# A nanobody against a yeast BolA-like protein

Target, a BolA-like protein from Saccharomycetales: MWKIAIRRYTTLGLDPAEKHIYDKLQKALDPKSLFVKDVSGGCGSMYAINIESKAFNGINVVKQHRLVNSILKDEISKWHGLQLVTKPVKD

Starting nanobody: QVQLVESGGGLVQPGGRLRLSCAASGFISNIIRMQWYRQSPGTERELVAAITPAVDFTDYGDSVKGRFTISRDNAKTTVYLEMNSLKPEDTATYYCSAIRRGVDYWGRGTQVTVSS

Computed backbone of the complex, before any changes:
């Protein structure tokens, strides 16, 4: 029961900065799965992002990362680091 | 729910140019990617070009990079493929595709033939 409640709160458990990033990626790429976490201890300077989307199908990982970077251009310019994992959606 | 109609295919000589159009209609909100694929008989379908509408991010297959350009008309949800310096190996059926709400939509295709 506890694990189910935690999974239901993935979007609701985000701080305002995490939610901004999450919503922006959700709107742009309609991901099958999306994880956004501030890994700088709440300072807002380093993020981990894991995203699976059909927008990545047929393009290599370098280009997948460039797509995410273009969507989050303004946000990433203020960060000290980004741990980014992208994954195409298999049919 | 989403209908895609390609046009602009035809016969052209090597070195020539064509412009393909793909008009999207129906439930076209929240399309997150539009793309062109091509397929020759006996081959697998290959990605030619893609555009991500949210940021107009474009990507191209290696064999067409520098010769083809994908673009779109924001007002009409129409996607274009400008094809320059065409080669016989570009001969194929070209398909427009859109991704909306996790579903892939495809047009009927338009034939491009590059031959002298």
């Amino acid at each position: 029961m506890w694990k189910i409640a935690i999974r239901r709160y993935t979007t609701l458990g985000l701080d305002p900065a995490e939610k901004h990033i999450y919503d922006k990626l959700q709107k742009a790429l309609d991901p099958k799965s999306l994880f956004v976490k501030d890994v700088s201890g709440g300072c807002g300077s380093m993020y981990a992002i894991n995203i699976e989307s059909k927008a990545f199908n047929g393009i290599n990982v370098v280009k997948q990362h460039r797509l995410v970077n273009s969507i989050l251009k303004d946000e990433i310019s203020k960060w000290h680091g980004l741990q980014l994992v992208t994954k195409p959606v298999k049919d | 729910q989403v209908q895609l109609v390609e046009s602009g295919g035809g016969l052209v000589q090597p070195g020539g140019r064509l412009r393909l159009s793909c008009a999207a209609s129906g439930f076209i909100s929240n399309i997150i990617r539009m793309q062109w694929y091509r397929q020759s008989p006996g081959t697998e379908r290959e990605l030619v070009a893609a555009i991500t509408p949210a940021v107009d991010f474009t990507d191209y297959g290696d064999s067409v990079k520098g010769r083809f350009t994908i673009s779109r008309d924001n007002a009409k949800t129409t996607v274009y493929l400008e094809m320059n310096s065409l080669k016989p190996e570009d001969t194929a059926t070209y398909y427009c595709s859109a991704i909306r709400r996790g579903v892939d939509y495809w047009g009927r295709g338009t034939q491009v033939t590059v031959s002298s």

The site on the target comprised a helical face running from Lys63 to Ile71, a stretch from Lys54 to Ile59, and a neighboring patch around Ala28 and Asp30. Numbering is sequential along each chain and follows no antibody scheme. All structures, and all gains, losses and ties described here, were computed rather than measured. Each variant was compared with the parent sequence, meaning the best design up to that point.

## The CDR2 and CDR3 loops

Replacing valine 55 with proline in CDR2 greatly reduced predicted binding. Valine had rested against the target's Ile71. The variant had no reliable docked structure, so the cause was unclear, and the parent sequence stayed.

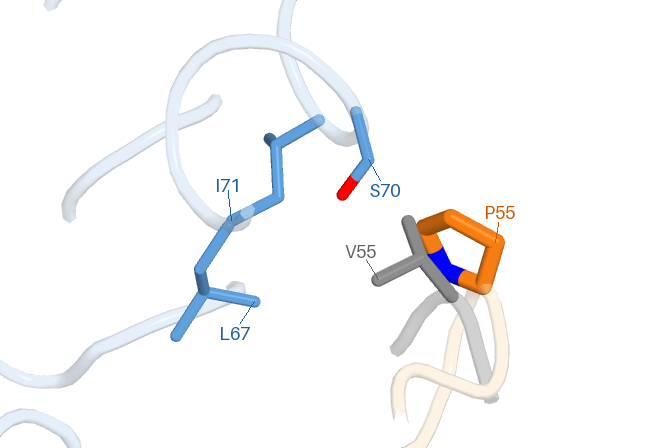
Valine 55 to proline near target Leu67, Ser70 and Ile71, with the old side chain gray, the new one orange and target residues blue. Only one of the repeated predictions is pictured each time, with dashes for its possible hydrogen bonds; the discussion ignores those that don't recur across predictions.

A variant combining alanine 54 to tryptophan, aspartate 59 to lysine and glycine 102 to glutamate scored far below the parent sequence, with no dependable binding geometry. The binder's Ala54 had touched target Ala28, Asp59 had formed a salt bridge with Lys63, and the Gly102 backbone had hydrogen-bonded to Lys54. Putting a positive charge opposite Lys63 was a plausible liability, though no single replacement could be blamed.

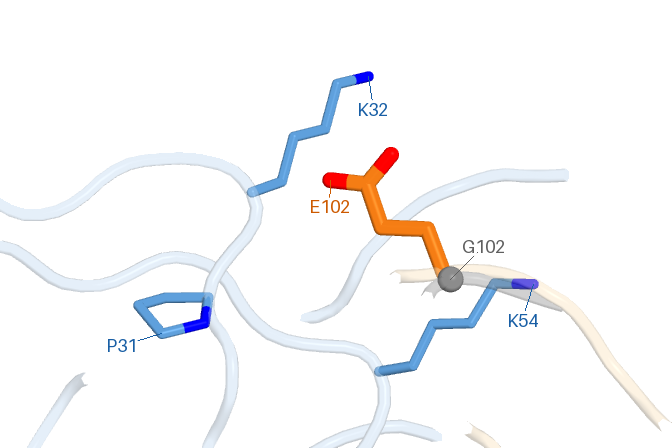
Glycine 102 to glutamate beside target Pro31, Lys32 and Lys54.

Glycine 102 to tyrosine, in CDR3, reduced predicted binding. Tyrosine kept the backbone bond to target Lys54, lay against Asp30, Pro31 and Lys32, and hydrogen-bonded to the Pro31 backbone. Meanwhile the binder's Ile32 lost contact with target Ala55, suggesting that the ring gained its contacts at a cost to the neighboring fit.

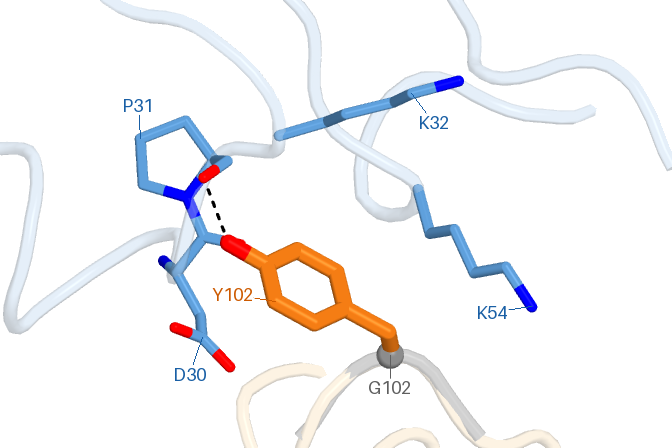
Glycine 102 to tyrosine with target Asp30, Pro31, Lys32 and Lys54.

## CDR1 and the surrounding contacts

Together, isoleucine 32 to methionine and phenylalanine 57 to asparagine scored below the parent sequence. In CDR1, methionine kept isoleucine's contacts with target Leu29 and Ala55 and also reached Asp30. In CDR2, asparagine retained Leu67 but lost the ring's contact with Arg66. The binder's Asp62 replaced Asp59 as the salt-bridge partner of Lys63, and its Arg33 lost a bond to target Asn57, so the effects extended beyond the replaced residues.

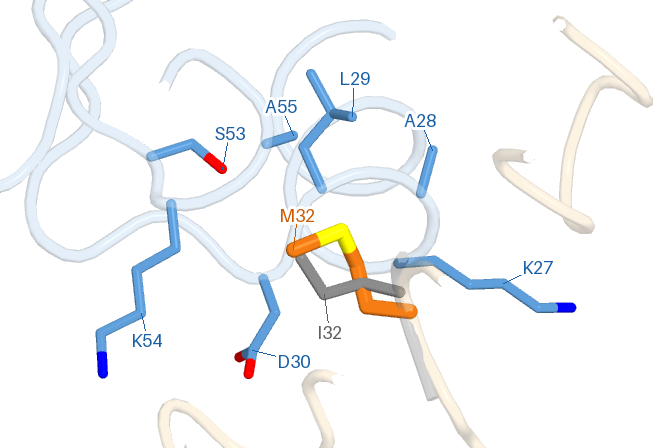
Isoleucine 32 to methionine near target Leu29, Asp30 and Ala55.

Predicted binding was also reduced by aspartate 104 to glutamine in CDR3. Aspartate had paired with target Lys54 while sitting near the like-charged Asp91. Neutral glutamine only grazed Lys54, and the binder's Ile32 again slipped off Ala55. Here, relieving the repulsion apparently did not offset those losses.

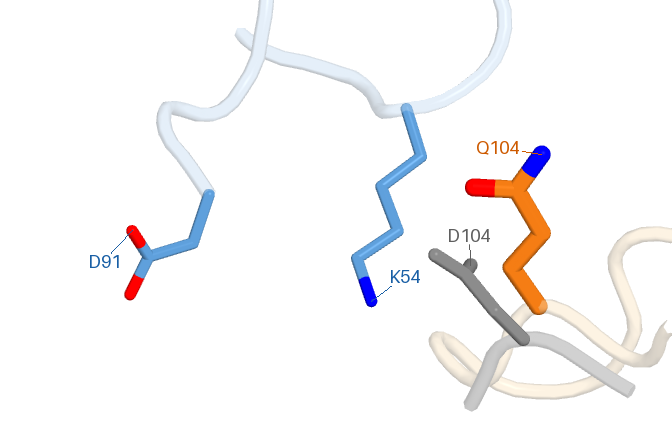
Aspartate 104 to glutamine with target Lys54 and Asp91.

The combination of arginine 33 to tryptophan, phenylalanine 57 to leucine and aspartate 59 to valine scored far below the parent sequence. The binder's Arg33 had hydrogen-bonded to the backbone of target Ala55 and Asn57. This variant removed that arginine, the aromatic ring and the charge facing Lys63 at once, and yielded no trustworthy complex.

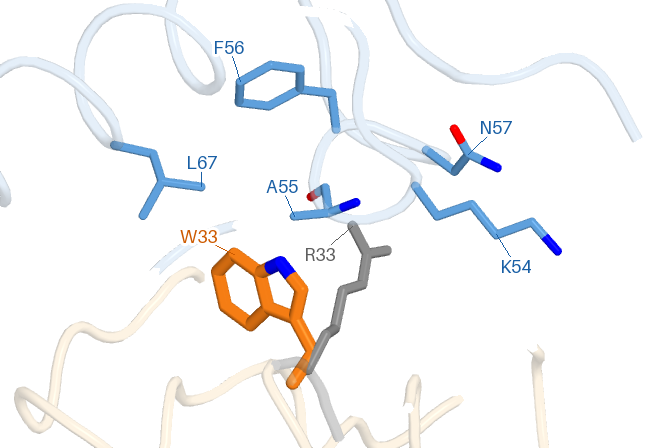
Arginine 33 to tryptophan near target Lys54, Ala55, Asn57 and Leu67.

Isoleucine 32 to asparagine sharply reduced predicted binding, leaving the docking uncertain. Isoleucine had covered target Leu29 and Ala55, a nonpolar surface that probably offered little to an amide in need of hydrogen-bond partners.

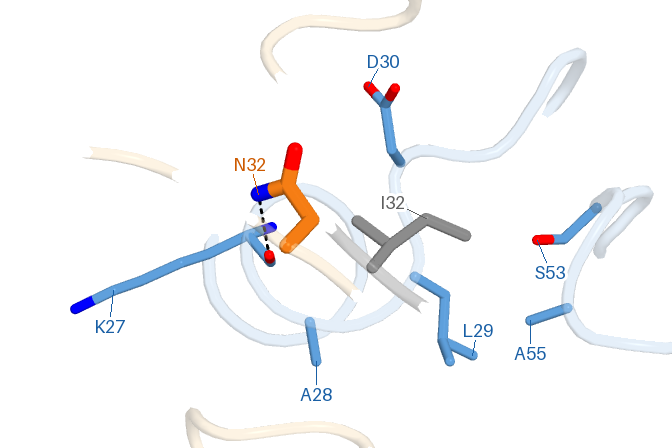
Isoleucine 32 to asparagine near target Ala28, Leu29 and Ala55.

## CDR2 along the helical face

A variant with threonine 52 to tyrosine, valine 55 to proline and aspartate 104 to threonine improved predicted binding and became the parent sequence. Tyrosine kept threonine's contact with target Leu67 and extended to Ala55, packing against it and hydrogen-bonding to its backbone. Proline touched Ser70 as well as Ile71, while the binder's Thr104 gave up the Lys54 salt bridge. The gain belonged to the set: proline alone had scored far lower, so its effect evidently depended on context.

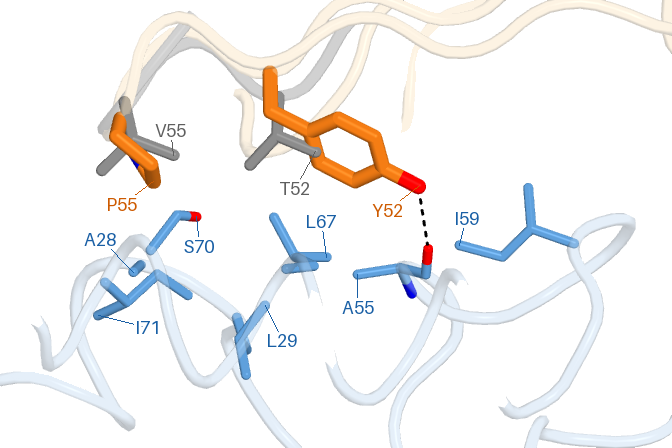
Threonine 52 to tyrosine and valine 55 to proline with target Ala55, Leu67, Ser70 and Ile71.

Phenylalanine 57 to leucine with aspartate 59 to glycine scored below this new parent sequence. Leucine touched target Leu67 and Ser70 but not Arg66. Glycine, having no side chain, lost aspartate's packing on Ile59 and salt bridge with Lys63. Either replacement could have contributed.

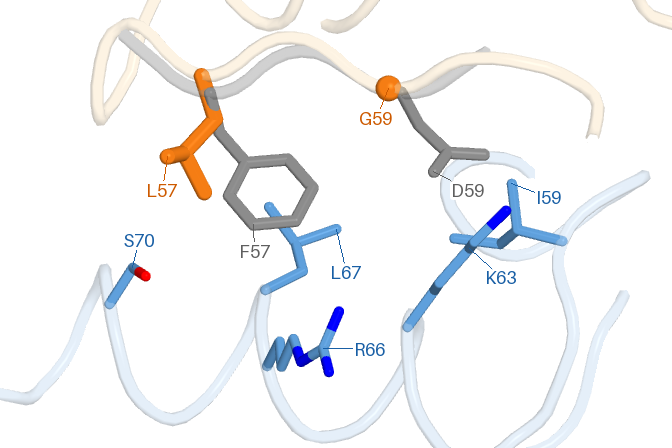
Phenylalanine 57 to leucine and aspartate 59 to glycine with target Ile59, Lys63, Arg66, Leu67 and Ser70.

Tyrosine 52 to methionine reduced predicted binding. Methionine still lay on target Ala55 and Leu67 but had no hydroxyl to bond with the Ala55 backbone. Elsewhere, the binder's Phe57 traded Arg66 for Ile59, Ile32 left Ala28, and Tyr60 lost its backbone bond to Lys63. The flexible side chain may have supported its neighbors less well.

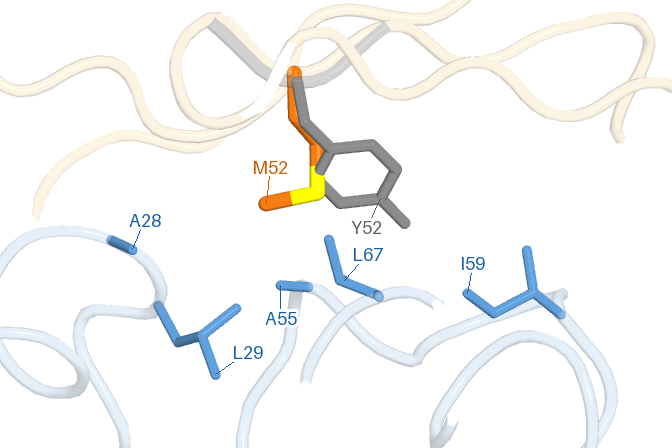
Tyrosine 52 to methionine near target Ala55, Ile59 and Leu67.

## Around target Ala55 and Ala28

With arginine 33 to isoleucine, predicted binding was greatly reduced and no convincing complex emerged. A hydrocarbon side chain could not supply arginine's hydrogen bonds to the backbone of target Ala55 and Asn57.

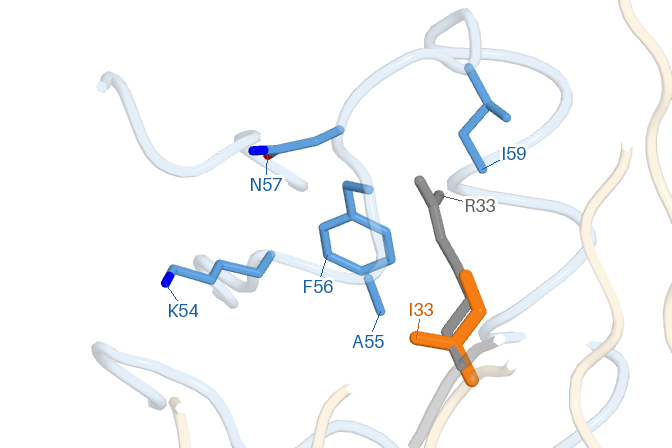
Arginine 33 to isoleucine near target Lys54, Ala55 and Asn57.

Arginine 33 to tryptophan, this time alone, likewise scored far below the parent sequence and gave no settled orientation. The rigid, neutral indole was presumably a poor substitute for a long side chain ending in a charged fan of hydrogen-bond donors.

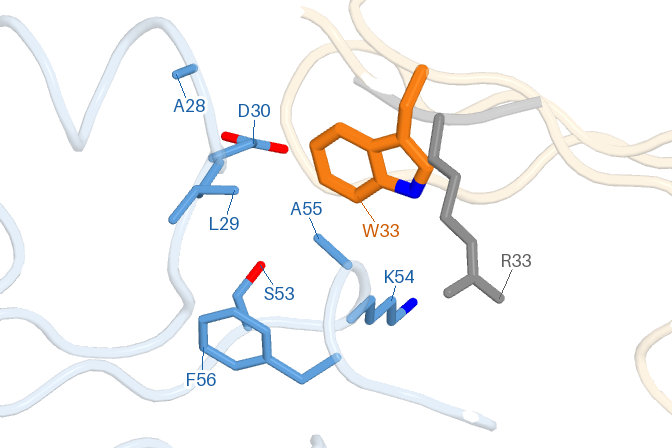
Arginine 33 to tryptophan near target Leu29, Lys54, Ala55 and Phe56.

Alanine 54 to leucine, in CDR2, improved predicted binding and was carried forward. Alanine had by then only brushed target Ala28 and Ile71, whereas leucine packed against Lys27 and Ala28. The longer nonpolar side chain probably filled space that a methyl group had left open.

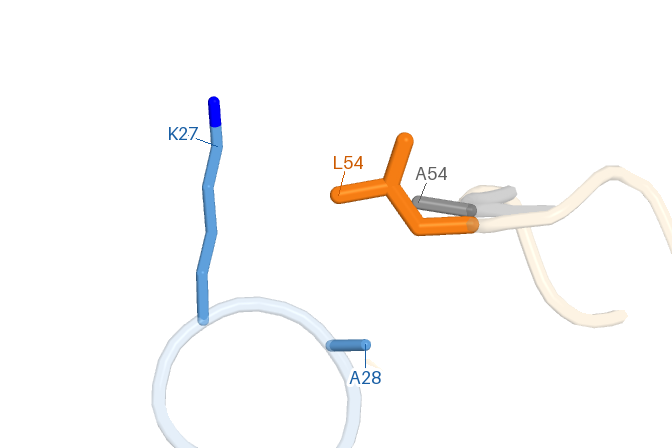
Alanine 54 to leucine with target Lys27 and Ala28.

Combining isoleucine 32 to phenylalanine, leucine 54 to valine and phenylalanine 57 to glutamine reduced predicted binding by a wide margin. The original side chains had covered target Lys27 through Asp30, Ala55 and part of the helical face. Crowding, shorter reach and added polarity were all possible causes, but without a credible complex they could not be separated.

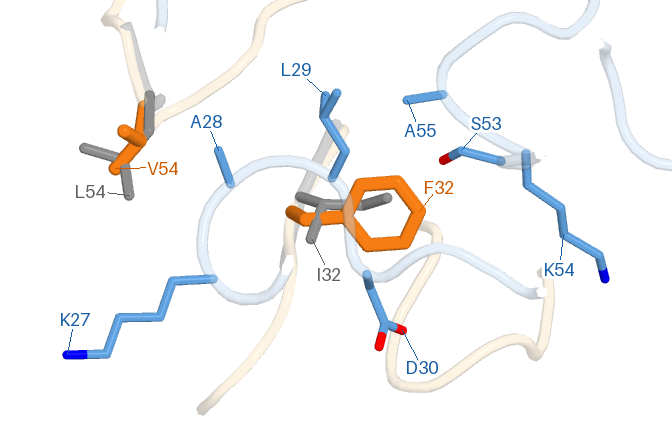
Isoleucine 32 to phenylalanine and leucine 54 to valine near target Lys27, Ala28, Leu29 and Ala55.

Isoleucine 32 to valine left predicted binding essentially unchanged, and isoleucine was retained. Valine held target Ala28 and Leu29 but fell short of Asp30 and Ala55, while the binder's Arg101 gained a backbone bond to Asp30. Set beside the asparagine result, this suggested that nonpolar character mattered more than exact length.

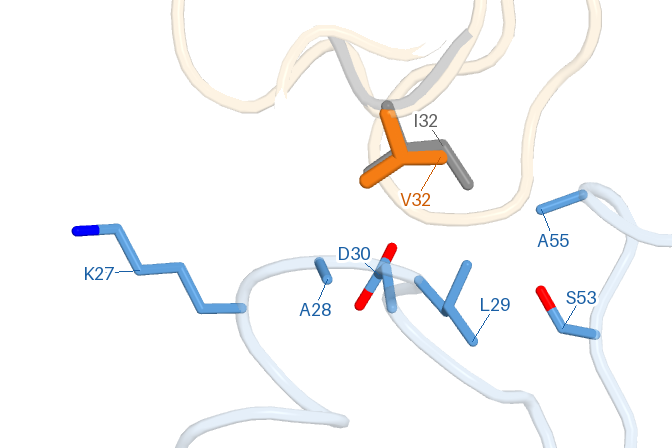
Isoleucine 32 to valine with target Ala28, Leu29, Asp30 and Ala55.

## Contacts from all three loops

Tyrosine 52 to isoleucine scored about level with the parent sequence, which kept tyrosine. Isoleucine touched only target Leu67, but the binder's Arg33 now packed on Ala55, Pro55 on Leu67 and Phe57 on Lys63, perhaps in compensation. Like methionine, it lost the hydrogen bond to Ala55 and the one between binder Tyr60 and Lys63, so those losses alone could not explain methionine's lower score.

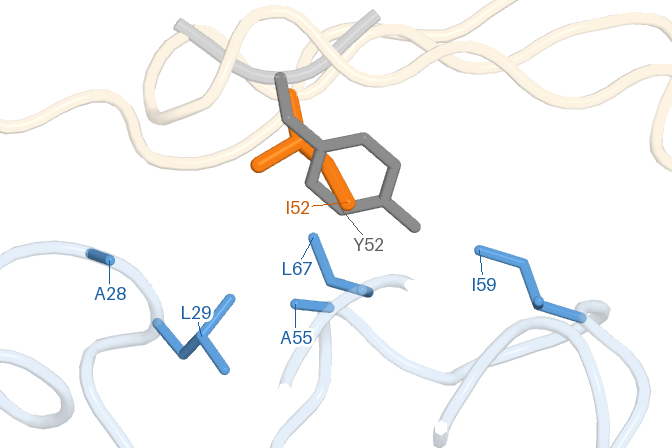
Tyrosine 52 to isoleucine near target Ala55, Ile59 and Leu67.

Proline 53 to isoleucine with arginine 101 to lysine scored above the parent sequence and replaced it. Neither residue at CDR2 position 53 made lasting contact with the target. In CDR3, arginine had only skimmed target Asp30, whereas Lys101 formed a backbone hydrogen bond to it. Either replacement might have acted through loop shape, and their contributions were not isolated.

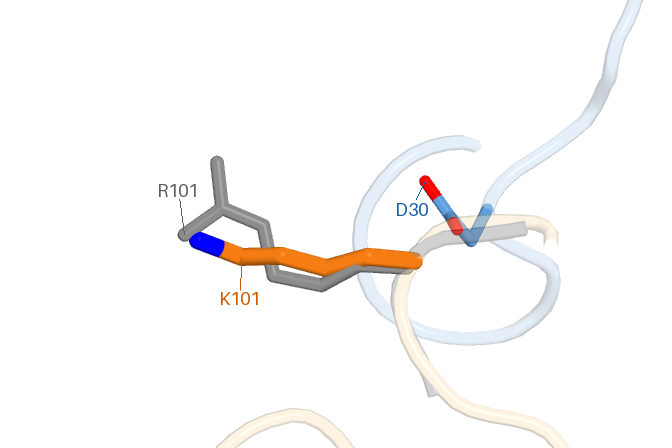
Arginine 101 to lysine beside target Asp30.

Arginine 33 to lysine greatly reduced predicted binding and was not kept. Lysine preserved the positive charge and the hydrogen bonds to the backbone of target Ala55 and Asn57, and even added packing on Ala55. The contacts did not explain the drop, although the geometry of arginine's flat guanidinium group may have mattered.

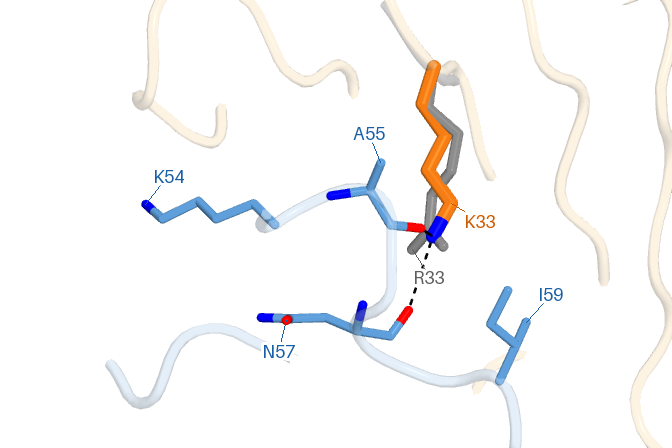
Arginine 33 to lysine with target Lys54, Ala55, Asn57 and Ile59.

## The interface as a whole

The best design carried Tyr52, Ile53, Leu54, Pro55, Lys101 and Thr104. It scored far above the starting nanobody, and its interface was predicted with confidence.

Final nanobody: QVQLVESGGGLVQPGGRLRLSCAASGFISNIIRMQWYRQSPGTERELVAAIYILPDFTDYGDSVKGRFTISRDNAKTTVYLEMNSLKPEDTATYYCSAIRKGVTYWGRGTQVTVSS

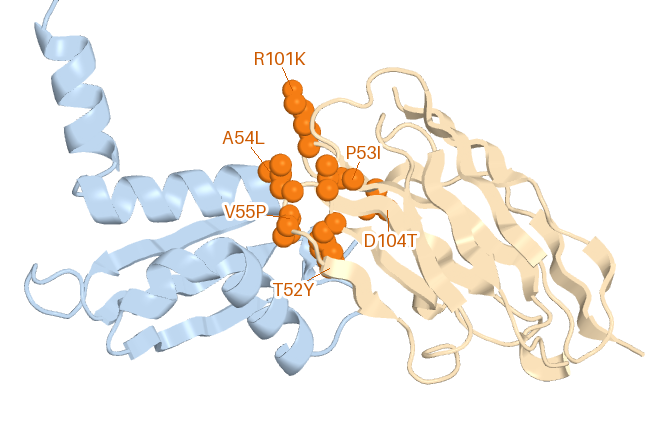
The final complex, with the target pale blue, the binder pale orange and side chains that differ from the start as orange spheres.

The predictions most clearly favored arginine at binder position 33, bonded to the backbone of target Ala55 and Asn57; isoleucine, tryptophan and even lysine scored far lower. They also favored a branched nonpolar residue at 32 against Leu29, leucine at 54 against Lys27 and Ala28, and tyrosine or isoleucine at 52 against Leu67. Pro55 sat on Leu67 and Ile71, but was favored only alongside other replacements.

The best-scoring designs kept Phe57 over Arg66 and Leu67 and the acidic Asp59 opposite Lys63, although neither was replaced alone. In CDR3, backbone bonds from Lys101 and Gly102 held target Asp30 and Lys54, and a salt bridge from position 104 was dispensable in the Thr104 combination. The predictions argued against asparagine at 32, methionine at 52, a bulky ring at 102 and glutamine as a lone replacement at 104.